Nanobody against the Clostridia glycine cleavage H protein: replacements at the binding face

The target is glycine cleavage system protein H from Clostridia, the small protein that carries the lipoyl-bound intermediate between the enzymes of glycine breakdown. The binder is a nanobody. Structures and binding outcomes on this page are all computed, and none of them is an experimental finding. Residues are numbered sequentially along each chain, so the nanobody numbers are not Kabat or IMGT numbers.

Target sequence: MTEHTVLDGYFYTKDDTWVRKTETGSIRFGITDYAQQKLKRIEYLSLPDVGEKVGQFEALGEIESMKAVSELISPLTGQVKAVNGQATDTPSLVNQRPFETGWLLELDCEDFGAQTRALMDAAAYRAYRGQ

Starting nanobody: QVQLVESGGGSVQAGGSLRLSCAASGYTDNIIKMAWFRQAPGKGDERVAVIYTRTGITNYADSVKGRFTISQDNAKNTVYLQMNSLKPEDTALYYCASASRDSSGGTYANWGQGTQVTVSS

Predicted starting complex, target first:
């Protein structure tokens, strides 16, 4: 059984996304180490456009892996500020460094603090995924 | 290349409904999402709805949520926009666009010519 990394200080969802506040106050997210391991080689990312509004726990895009095409679920309600062009050009970055160069989207998120009440901290996510 | 042809536009009274169609032809196997845009006189373009064709995920502009529904028929390579509870401010040229897997960053590389929708009060 392969273990997976969970970073302290990040927030997590039951849909296996991680969330981090950036230095500029925007919110960055991607998929967890658990999710990228389960998906295997990621081949394509179909992400929303900059400026698109997305809702918390609603599907916002697609991840195509060697195994299937899966929904990408938003961790937060917000507006897309940025899309990681490196990841869309080289999807294997999501497998290699899911928390660093493999991030997917940045959101402008009104009232981030209130929305984190629906998210898990690292300890809760470890318990959720049986660590 | 992909060619997109819209149909179904016309004039209706406020509160009415219309269904737009966007038929895709040519090299359609790589299409990953399709969207409806509209342009009202003197205004910029607005994307009103998008569908991710592999999973069926949809998204809508706030101005049309609850009134418009985007859908697809993959057998006909056609995307629809069901427009209900139409308002005069929905008057615009409606056109579809597609993004393909081979487009950098998933950009909309193919555009239809559009179909006019006019909603009178």
């Amino acid at each position: 059984m392969t273990e997976h990394t969970v970073l302290d200080g990040y927030f997590y969802t039951k849909d296996d996304t991680w969330v981090r506040k950036t230095e500029t106050g925007s919110i960055r997210f991607g998929i967890t180490d658990y999710a990228q391991q389960k998906l295997k080689r990621i081949e394509y990312l179909s992400l929303p456009d900059v400026g698109e509004k997305v809702g918390q726990f609603e599907a916002l895009g697609e991840i195509e892996s060697m195994k299937a095409v899966s929904e990408l679920i938003s961790p937060l309600t917000g507006q897309v500020k940025a899309v990681n062009g490196q990841a869309t050009d080289t999807p294997s970055l999501v497998n290699q460094r899911p928390f660093e160069t493999g991030w997917l989207l940045e959101l402008d998120c009104e009232d981030f603090g209130a929305q984190t009440r629906a998210l898990m901290d690292a300890a809760a996510y470890r318990a959720y995924r049986g660590q | 290349q992909v060619q997109l042809v819209e149909s179904g536009g016309g004039s209706v009274q406020a509160g009415g409904s219309l269904r737009l169609s966007c038929a895709a032809s040519g090299y359609t196997d790589n299409i990953i999402k399709m969207a409806w845009f509209r342009q009202a006189p003197g205004k910029g373009d607005e994307r009103v709805a998008v569908i991710y064709t592999r999973t069926g995920i949809t998204n809508y502009a706030d101005s049309v949520k609850g009134r418009f529904t985007i859908s697809q028929d993959n057998a006909k390579n056609t995307v629809y926009l069901q427009m209900n509870s139409l308002k005069p401010e929905d008057t615009a040229l409606y056109y579809c666009a597609s993004a393909s897997r081979d487009s950098s960053g998933g950009t909309y590389a193919n555009w239809g010519q559009g179909t006019q929708v006019t909603v009178s009060s």

In the starting model the nanobody sat on strands and loops of the target that offered many acidic side chains (Asp49, Glu52, Glu62, Glu64, Glu71) around small greasy patches (Ala59, Leu60, Val69). From CDR1, binder Ile32 packed on target Tyr44, while Lys33 paired with target Asp49 and hydrogen-bonded to the backbone of Leu47. Framework Arg47 formed salt bridges with target Asp49 and Glu52, and framework Asp62 formed one with target Lys53. CDR2 lay across the middle: Tyr52, Arg54, Thr55, Ile57 and Asn59 covered the stretch from target Glu52 to Glu71. CDR3 added Arg101, against target Tyr44 and Glu64, and Tyr108, hydrogen-bonded to target Asp49. This design was the first reference. Each step below started from the reference of the moment.

Step 1. Affinity class for p.Arg54Tyr + p.Thr55Lys: predicted compromised. The reference stayed. Arg54 had formed a salt bridge with target Glu64 and packed on Glu62 and Val69; Thr55 had hydrogen-bonded to Glu62 through both backbone and side chain. The variant could not be placed reliably, so its new contacts are unknown. Losing the positive charge opposite Glu64 probably hurt, though the two replacements were not separated.

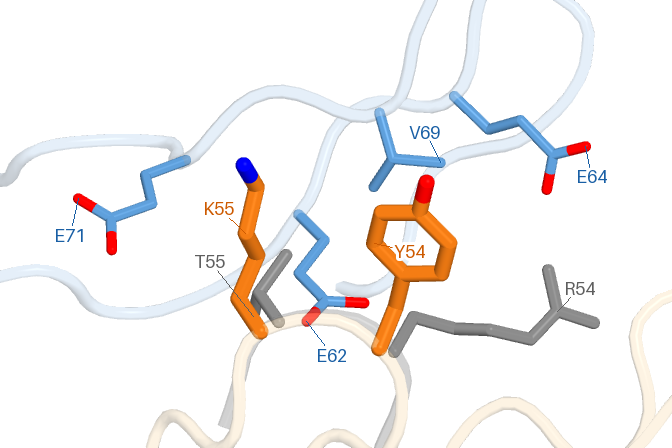
p.Arg54Tyr + p.Thr55Lys near target Glu62, Glu64, Val69 and Glu71, with the old side chains in gray, the new ones in orange and the target's residues in blue. Only one of the repeated predictions is pictured each time, with dashes for its possible hydrogen bonds; the text follows the consensus of the predictions, so the two can differ.

Step 2. Following p.Asn30Ser + p.Ala99Tyr + p.Gly106Asn, this binder was predicted to bind the target more weakly, and the reference was kept. Residue 30 had no steady contact before or after. Tyr99 only grazed target Tyr44, and Asn106 made only slight contact around Leu47 to Asp49 and Val83. Elsewhere Tyr52 gained a hydrogen bond to the backbone of target Leu60 and Thr55 reached Val69, but Ile57 lost its packing on Gly61 and Asn59 its bond to the backbone of Lys53. These mixed changes do not clearly explain the result.

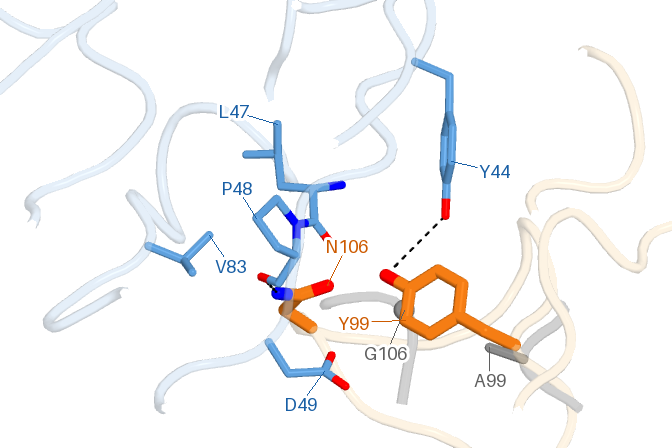
p.Ala99Tyr + p.Gly106Asn near target Tyr44, Leu47, Pro48, Asp49 and Val83.

Step 3. Change: p.Ile32Tyr + p.Ser100Asp. Predicted effect on the binder's hold on the target: much looser. The reference did not move. Ile32 had packed on target Tyr44, and Ser100 had lightly touched the same residue. No trustworthy placement was obtained for the variant. Asp100 brought a negative charge to an acid-rich site, a possible reason for the drop, but the larger Tyr32 may equally have contributed.

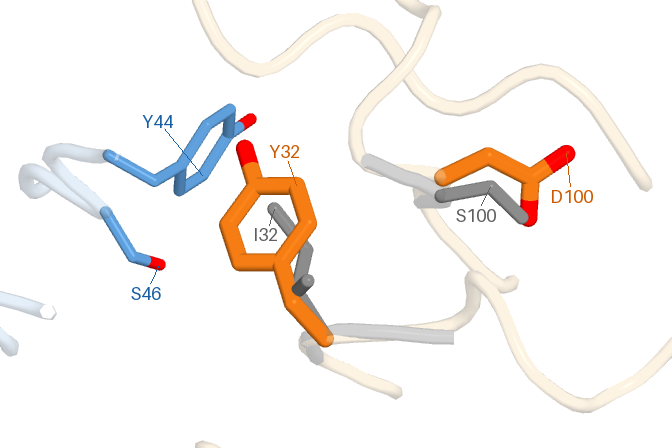
p.Ile32Tyr + p.Ser100Asp laid onto the earlier design's pose, near target Tyr44 and Ser46.

Step 4. In this binder, p.Tyr52Phe + p.Thr55Leu was predicted to boost binding, and the pair became the new reference. Phe52 kept its packing on target Ser46, Gly61 and Glu62 and added Leu47 and Leu60. Leu55 gave up the side-chain hydrogen bond to Glu62 but kept the backbone one, and spread over Val69, Ser70 and Glu71. Ile57 now also packed on Leu60, and Arg47 on Asp49. The likely gain was more nonpolar surface against the greasy patches, with no way to divide the credit.

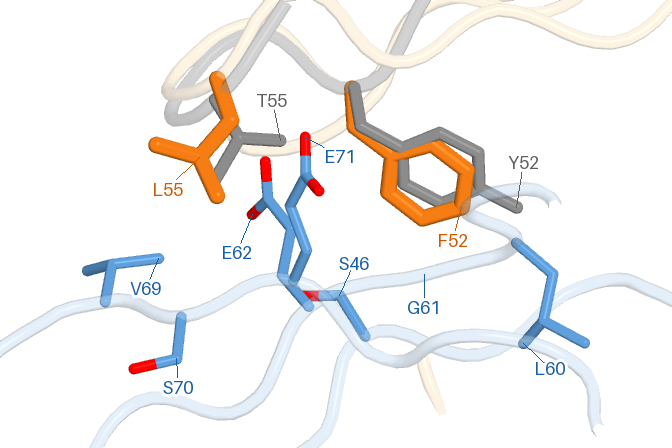
p.Tyr52Phe + p.Thr55Leu near target Ser46, Leu60, Gly61, Glu62, Val69, Ser70 and Glu71.

Step 5. p.Arg54Leu + p.Asn59Lys on the target: probable impairment, by prediction. The reference stood. Leu54 packed on target Glu64 and Val69 and made a backbone hydrogen bond to Glu62, but the salt bridge with Glu64 was gone. Lys59 swapped Asn59's hydrogen bond to the backbone of Lys53 for one to the backbone of Ala59, plus a salt bridge with Glu58. Phe52 and Ile57 both lost Leu60, and Asp62 no longer packed on Lys53. An uncharged Leu54 could not replace the charge pairing, which may be part of the cost.

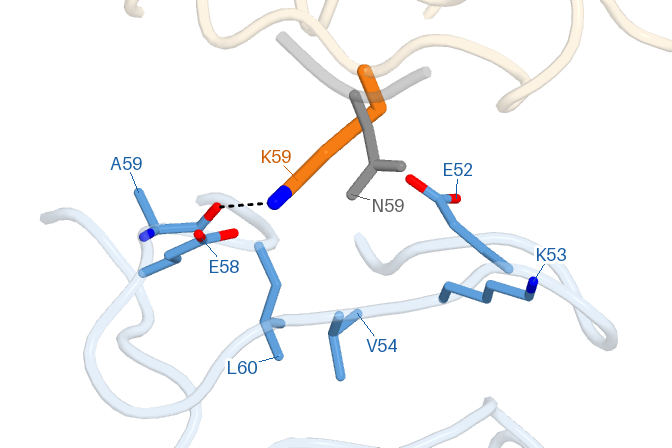
p.Asn59Lys near target Glu52, Lys53, Val54, Glu58, Ala59 and Leu60.

Step 6. Affinity class for p.Ile32Phe + p.Leu55Val: predicted badly compromised. Nothing was carried forward. The reference had Ile32 on target Tyr44 and Leu55 across Glu62, Val69, Ser70 and Glu71. The variant's position was too uncertain to read contacts from. Val is smaller than Leu and may have covered less of that surface; the share due to Phe32 is unknown.

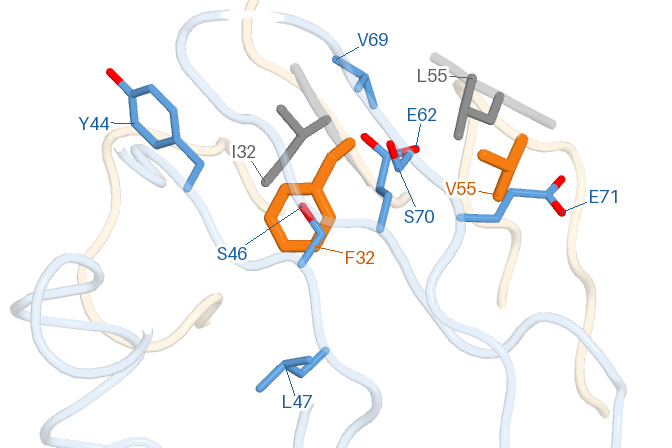
p.Ile32Phe + p.Leu55Val near target Tyr44, Ser46, Leu47, Glu62, Val69, Ser70 and Glu71.

Step 7. Following p.Arg54Thr + p.Gly105Tyr, this binder was predicted to bind the target much more weakly, so the reference was unchanged. Arg54 had held target Glu64 by a salt bridge and packed on Val69, while Gly105 had only brushed Thr88. The model gave no dependable arrangement for the new side chains. Thr54 is short and uncharged, so it probably could not do the work of Arg54, but bulky Tyr105 was not tested apart from it.

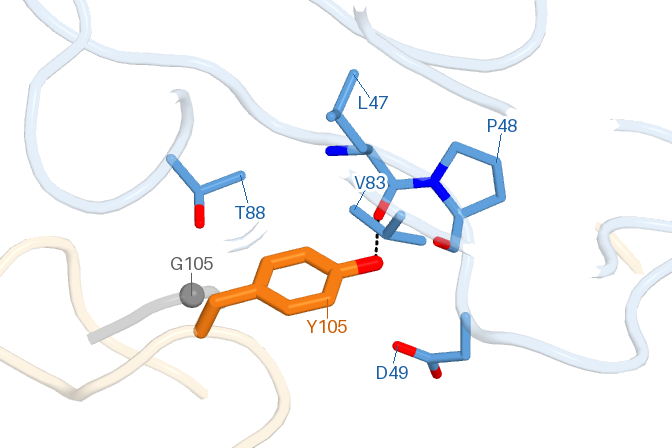
p.Gly105Tyr near target Leu47, Pro48, Asp49, Val83 and Thr88.

Step 8. Change: p.Arg54Phe + p.Gly105Glu. Predicted effect on the binder's hold on the target: looser. The reference remained in place. Phe54 still packed on target Val69 but had no salt bridge with Glu64. Glu105 touched Thr88 as slightly as Gly105 had, and Phe52 lost Leu60. It seems that greasy packing at 54 did not make up for the missing charge.

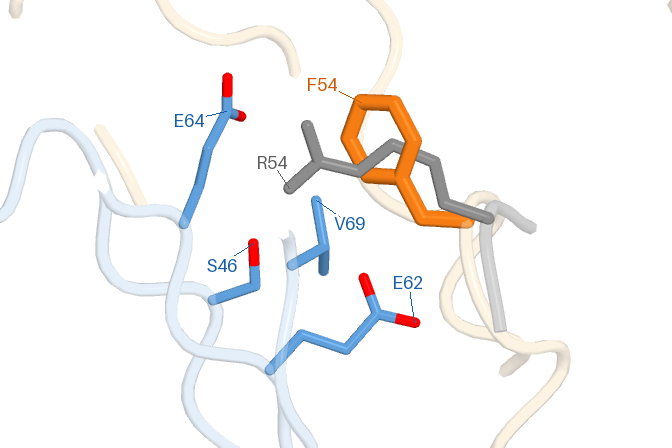
p.Arg54Phe near target Ser46, Glu62, Glu64 and Val69.

Step 9. In this binder, p.Arg54Asn + p.Ile57Glu + p.Arg101Phe was predicted to reduce binding sharply, and the set was dropped. In the reference, Arg54 paired with target Glu64, Arg101 with Glu43 and Glu64, and Ile57 packed on Ala59, Leu60, Gly61 and Glu71. The variant had no reliable placement. Two positive charges were removed and a negative one added facing an acidic surface, which plausibly explains the size of the loss.

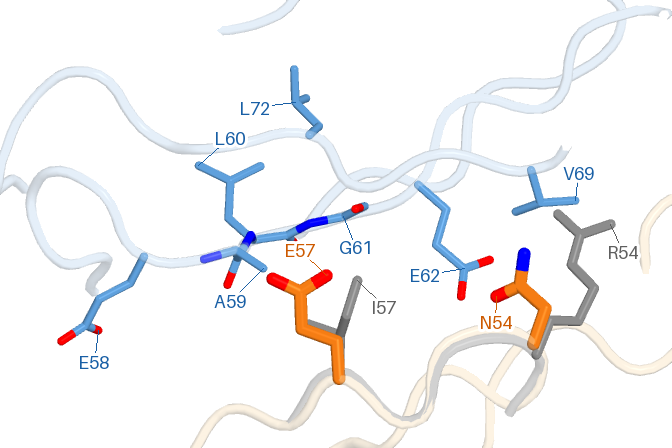
p.Arg54Asn + p.Ile57Glu laid onto the earlier design's pose, near target Glu58 to Glu62, Val69 and Leu72.

Step 10. p.Ile32Leu + p.Arg101Lys + p.Gly106Asn on the target: probable improvement, by prediction. This triple became the new reference. Leu32 made only light contacts, around target Tyr44 to Ser46 and Glu62. Lys101 still packed on Tyr44 but no longer showed salt bridges with Glu43 and Glu64. Asn106 hydrogen-bonded to the backbone of Leu45 and Leu47 and packed on Thr88. Gly105 gained a backbone hydrogen bond to Asp89, and Arg54 a backbone hydrogen bond to Glu62 with packing there. The polar Asn106 side chain probably helped, although it had lacked these bonds in step 2 and was not isolated here.

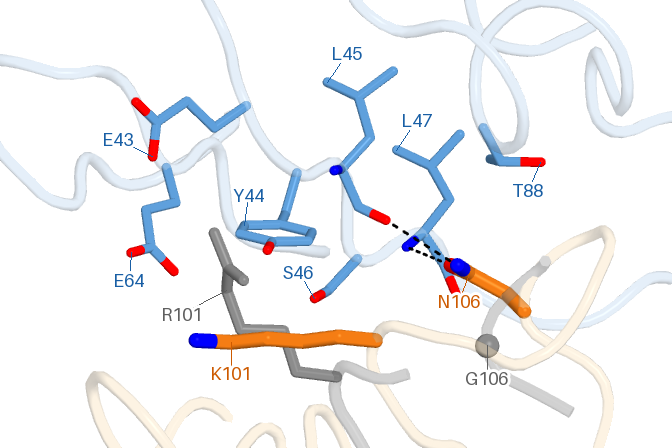
p.Arg101Lys + p.Gly106Asn near target Glu43 to Leu47, Glu64 and Thr88.

Step 11. Affinity class for p.Lys101Arg + p.Tyr108Lys: predicted badly compromised. The reference held. Arg101 packed on target Tyr44 just as Lys101 had, and Leu32 now packed there too. Tyr108 had hydrogen-bonded to and packed on Asp49; Lys108 found no steady contact. Ile57 lost Leu60, Asn59 lost its packing on Glu52, and Ser104 lost its hydrogen bond to Asp89. The missing Tyr108 contacts are the likelier cause, since residue 101 changed little.

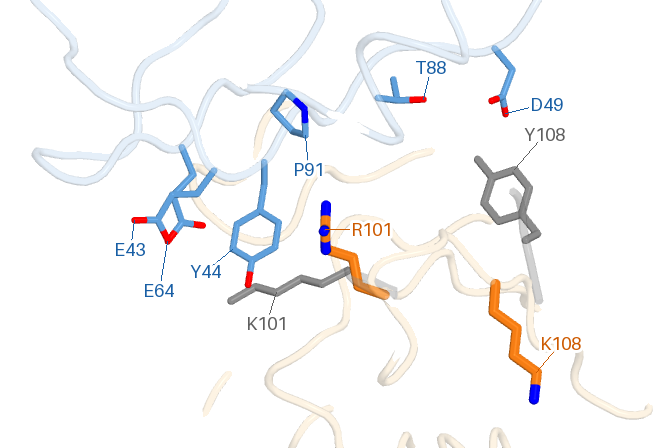
p.Lys101Arg + p.Tyr108Lys near target Glu43, Tyr44, Asp49, Glu64, Thr88 and Pro91.

Step 12. Following p.Ile57Leu + p.Tyr108Phe, this binder was predicted to bind the target much more weakly, and neither replacement was kept. Leu57 gained target Glu62 but lost Leu60, which Phe52 lost as well. Phe108 merely skimmed Asp49, and Asn59 lost its bond to the backbone of Lys53. Phe has no hydroxyl, so it could not keep Tyr108's hydrogen bond, a probable part of the loss.

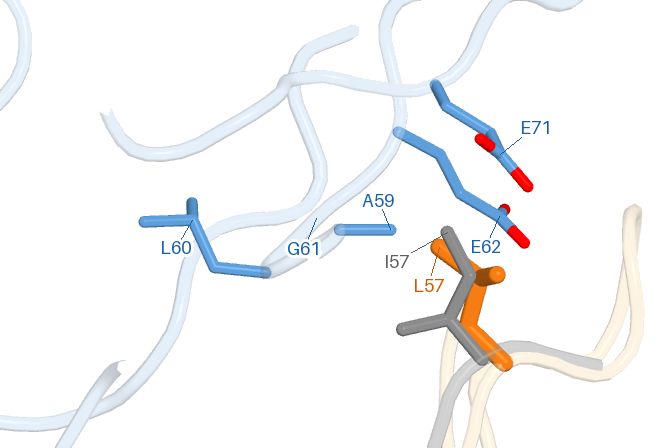
p.Ile57Leu near target Ala59, Leu60, Gly61, Glu62 and Glu71.

Step 13. Change: p.Ile57His + p.Gly105Lys. Predicted effect on the binder's hold on the target: much looser. The reference was retained. His57 hydrogen-bonded to the backbone of target Gly61 but lost its packing on Leu60 and Glu71. Lys105 packed on Asp89 in place of Gly105's backbone hydrogen bond. Asn106 gained packing on Leu47, while Arg54 lost its contacts with Glu62 and Ser104 its bond to Asp89. Polar His57 probably suited the greasy patch less well than Ile57.

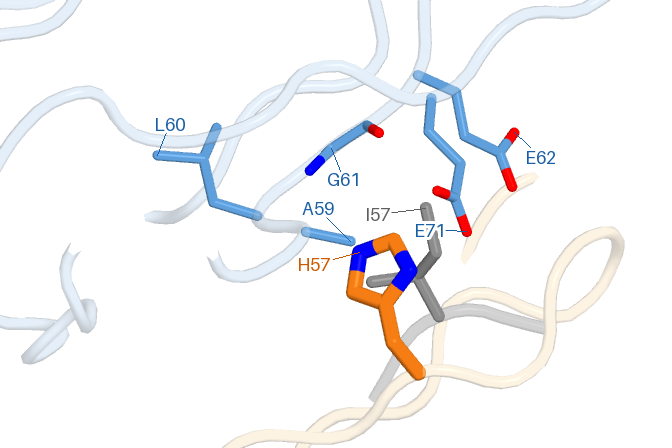
p.Ile57His near target Ala59, Leu60, Gly61, Glu62 and Glu71.

Step 14. In this binder, p.Leu32Glu + p.Leu55Ile was predicted to reduce binding sharply. The reference was left as it was. Leu32 had touched target Tyr44 to Ser46 and Glu62 lightly; Leu55 had packed broadly from Glu62 to Glu71. The variant's contacts could not be assigned with confidence. A negative Glu32 close to Glu62 was probably unfavorable, while the effect of Ile55 alone remains open.

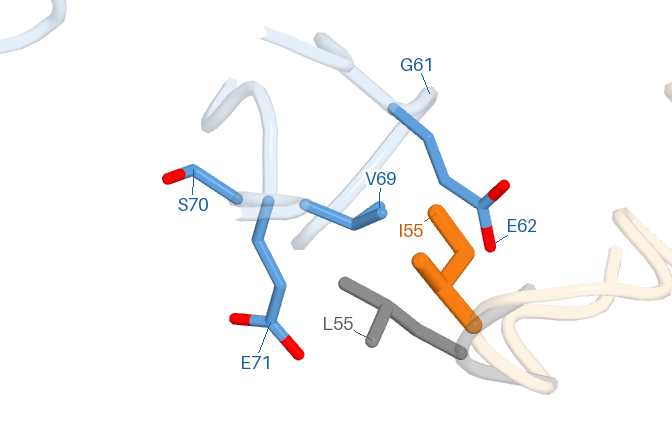
p.Leu55Ile laid onto the earlier design's pose, near target Gly61, Glu62, Val69, Ser70 and Glu71.

Step 15. p.Phe52Tyr + p.Arg54Gly on the target: probable severe impairment, by prediction. The reference survived. Tyr52 hydrogen-bonded to the backbone of target Leu47 and packed on Ser46 and Leu47, but lost Leu60, Gly61 and Glu62. Gly54 barely met Glu62. With no side chain at 54, the salt bridge with Glu64 and the packing on Val69 were both gone, a likely major cost.

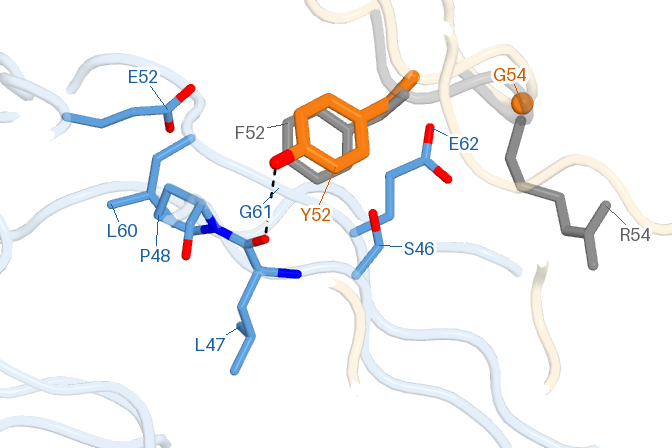
p.Phe52Tyr + p.Arg54Gly near target Ser46, Leu47, Pro48, Glu52, Leu60, Gly61 and Glu62.

Step 16. Affinity class for p.Arg54Tyr + p.Lys101Val: predicted badly compromised. The reference was not replaced. Arg54 had its salt bridge with target Glu64 and contacts with Glu62 and Val69; Lys101 had packed on Tyr44. No pose of the variant could be trusted. Removing two positive charges from an acid-facing surface was probably harmful.

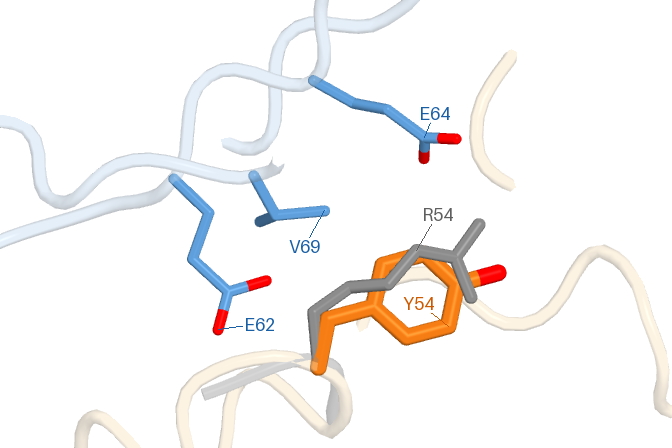
p.Arg54Tyr laid onto the earlier design's pose, near target Glu62, Glu64 and Val69.

Step 17. Following p.Val50Ala + p.Ile57Leu, this binder was predicted to bind the target more weakly, and the reference stayed put. Ala50 lost the faint touch Val50 had on target Asp49. Leu57 kept Ala59, Gly61 and Glu71 but not Leu60. Asn106 gained Leu47, while the backbone hydrogen bonds of Arg54 to Glu62 and Gly105 to Asp89 disappeared, as did Ser104's bond to Asp89. Leu57 is as greasy as Ile57 but shaped differently, which may be why it missed Leu60.

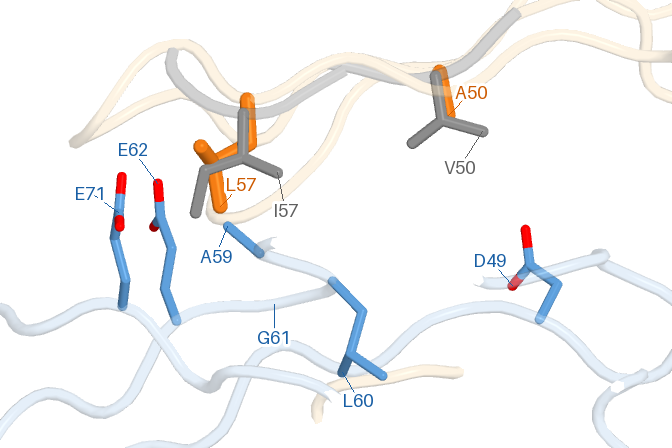
p.Val50Ala + p.Ile57Leu near target Asp49, Ala59, Leu60, Gly61, Glu62 and Glu71.

Step 18. Change: p.Thr53Arg + p.Gly56Ser. Predicted effect on the binder's hold on the target: tighter. The pair was carried forward as the reference. Both positions made only marginal contact with target Glu62, before and after, so the contacts do not explain the gain. Arg53's positive charge near an acidic surface may have helped at longer range, but that is a guess.

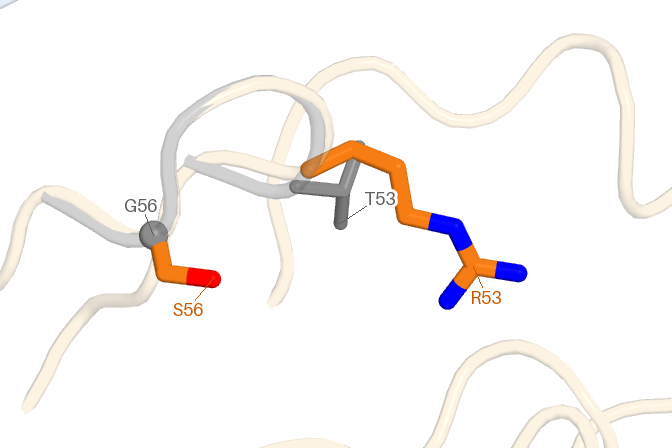
p.Thr53Arg + p.Gly56Ser at the edge of CDR2, with no target residue close enough to be drawn.

The design from step 18 was the best overall, and its predicted binding was far stronger than that of the starting nanobody.

Final nanobody: QVQLVESGGGSVQAGGSLRLSCAASGYTDNILKMAWFRQAPGKGDERVAVIFRRLSITNYADSVKGRFTISQDNAKNTVYLQMNSLKPEDTALYYCASASKDSSGNTYANWGQGTQVTVSS

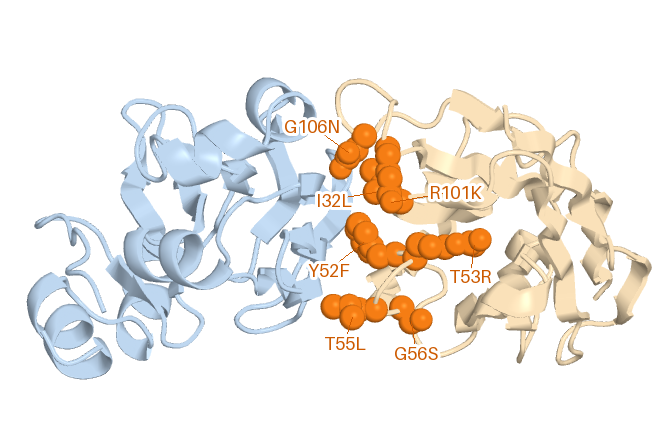
The whole final complex, with the target in pale blue, the binder in pale orange and the side chains that differ from the start as orange spheres.

The predictions favor a binder that sets positive charge against this target's acidic side chains and fits nonpolar side chains into the small patches between them. Arg54 looked central: every replacement there fell, although always alongside another. Lys33 and Arg47 paired with target Asp49 and Glu52 throughout but were never varied. At 101, Arg and Lys both appeared in good designs, while Phe and Val appeared only in weaker ones. Position 52 favored Phe, 55 favored Leu over Thr, Lys, Val or Ile, and 57 favored Ile over Leu, His or Glu. Position 32 accepted Ile or Leu. Tyr108 appeared to need both its ring and its hydroxyl, Asn106 was useful when it reached the backbone of target Leu45 and Leu47, and Gly105 was best left alone. Acidic replacements facing this surface are best avoided; native Asp62 is the exception, because it meets target Lys53. Most replacements were tested in company, so these are preferences, not proofs for single residues.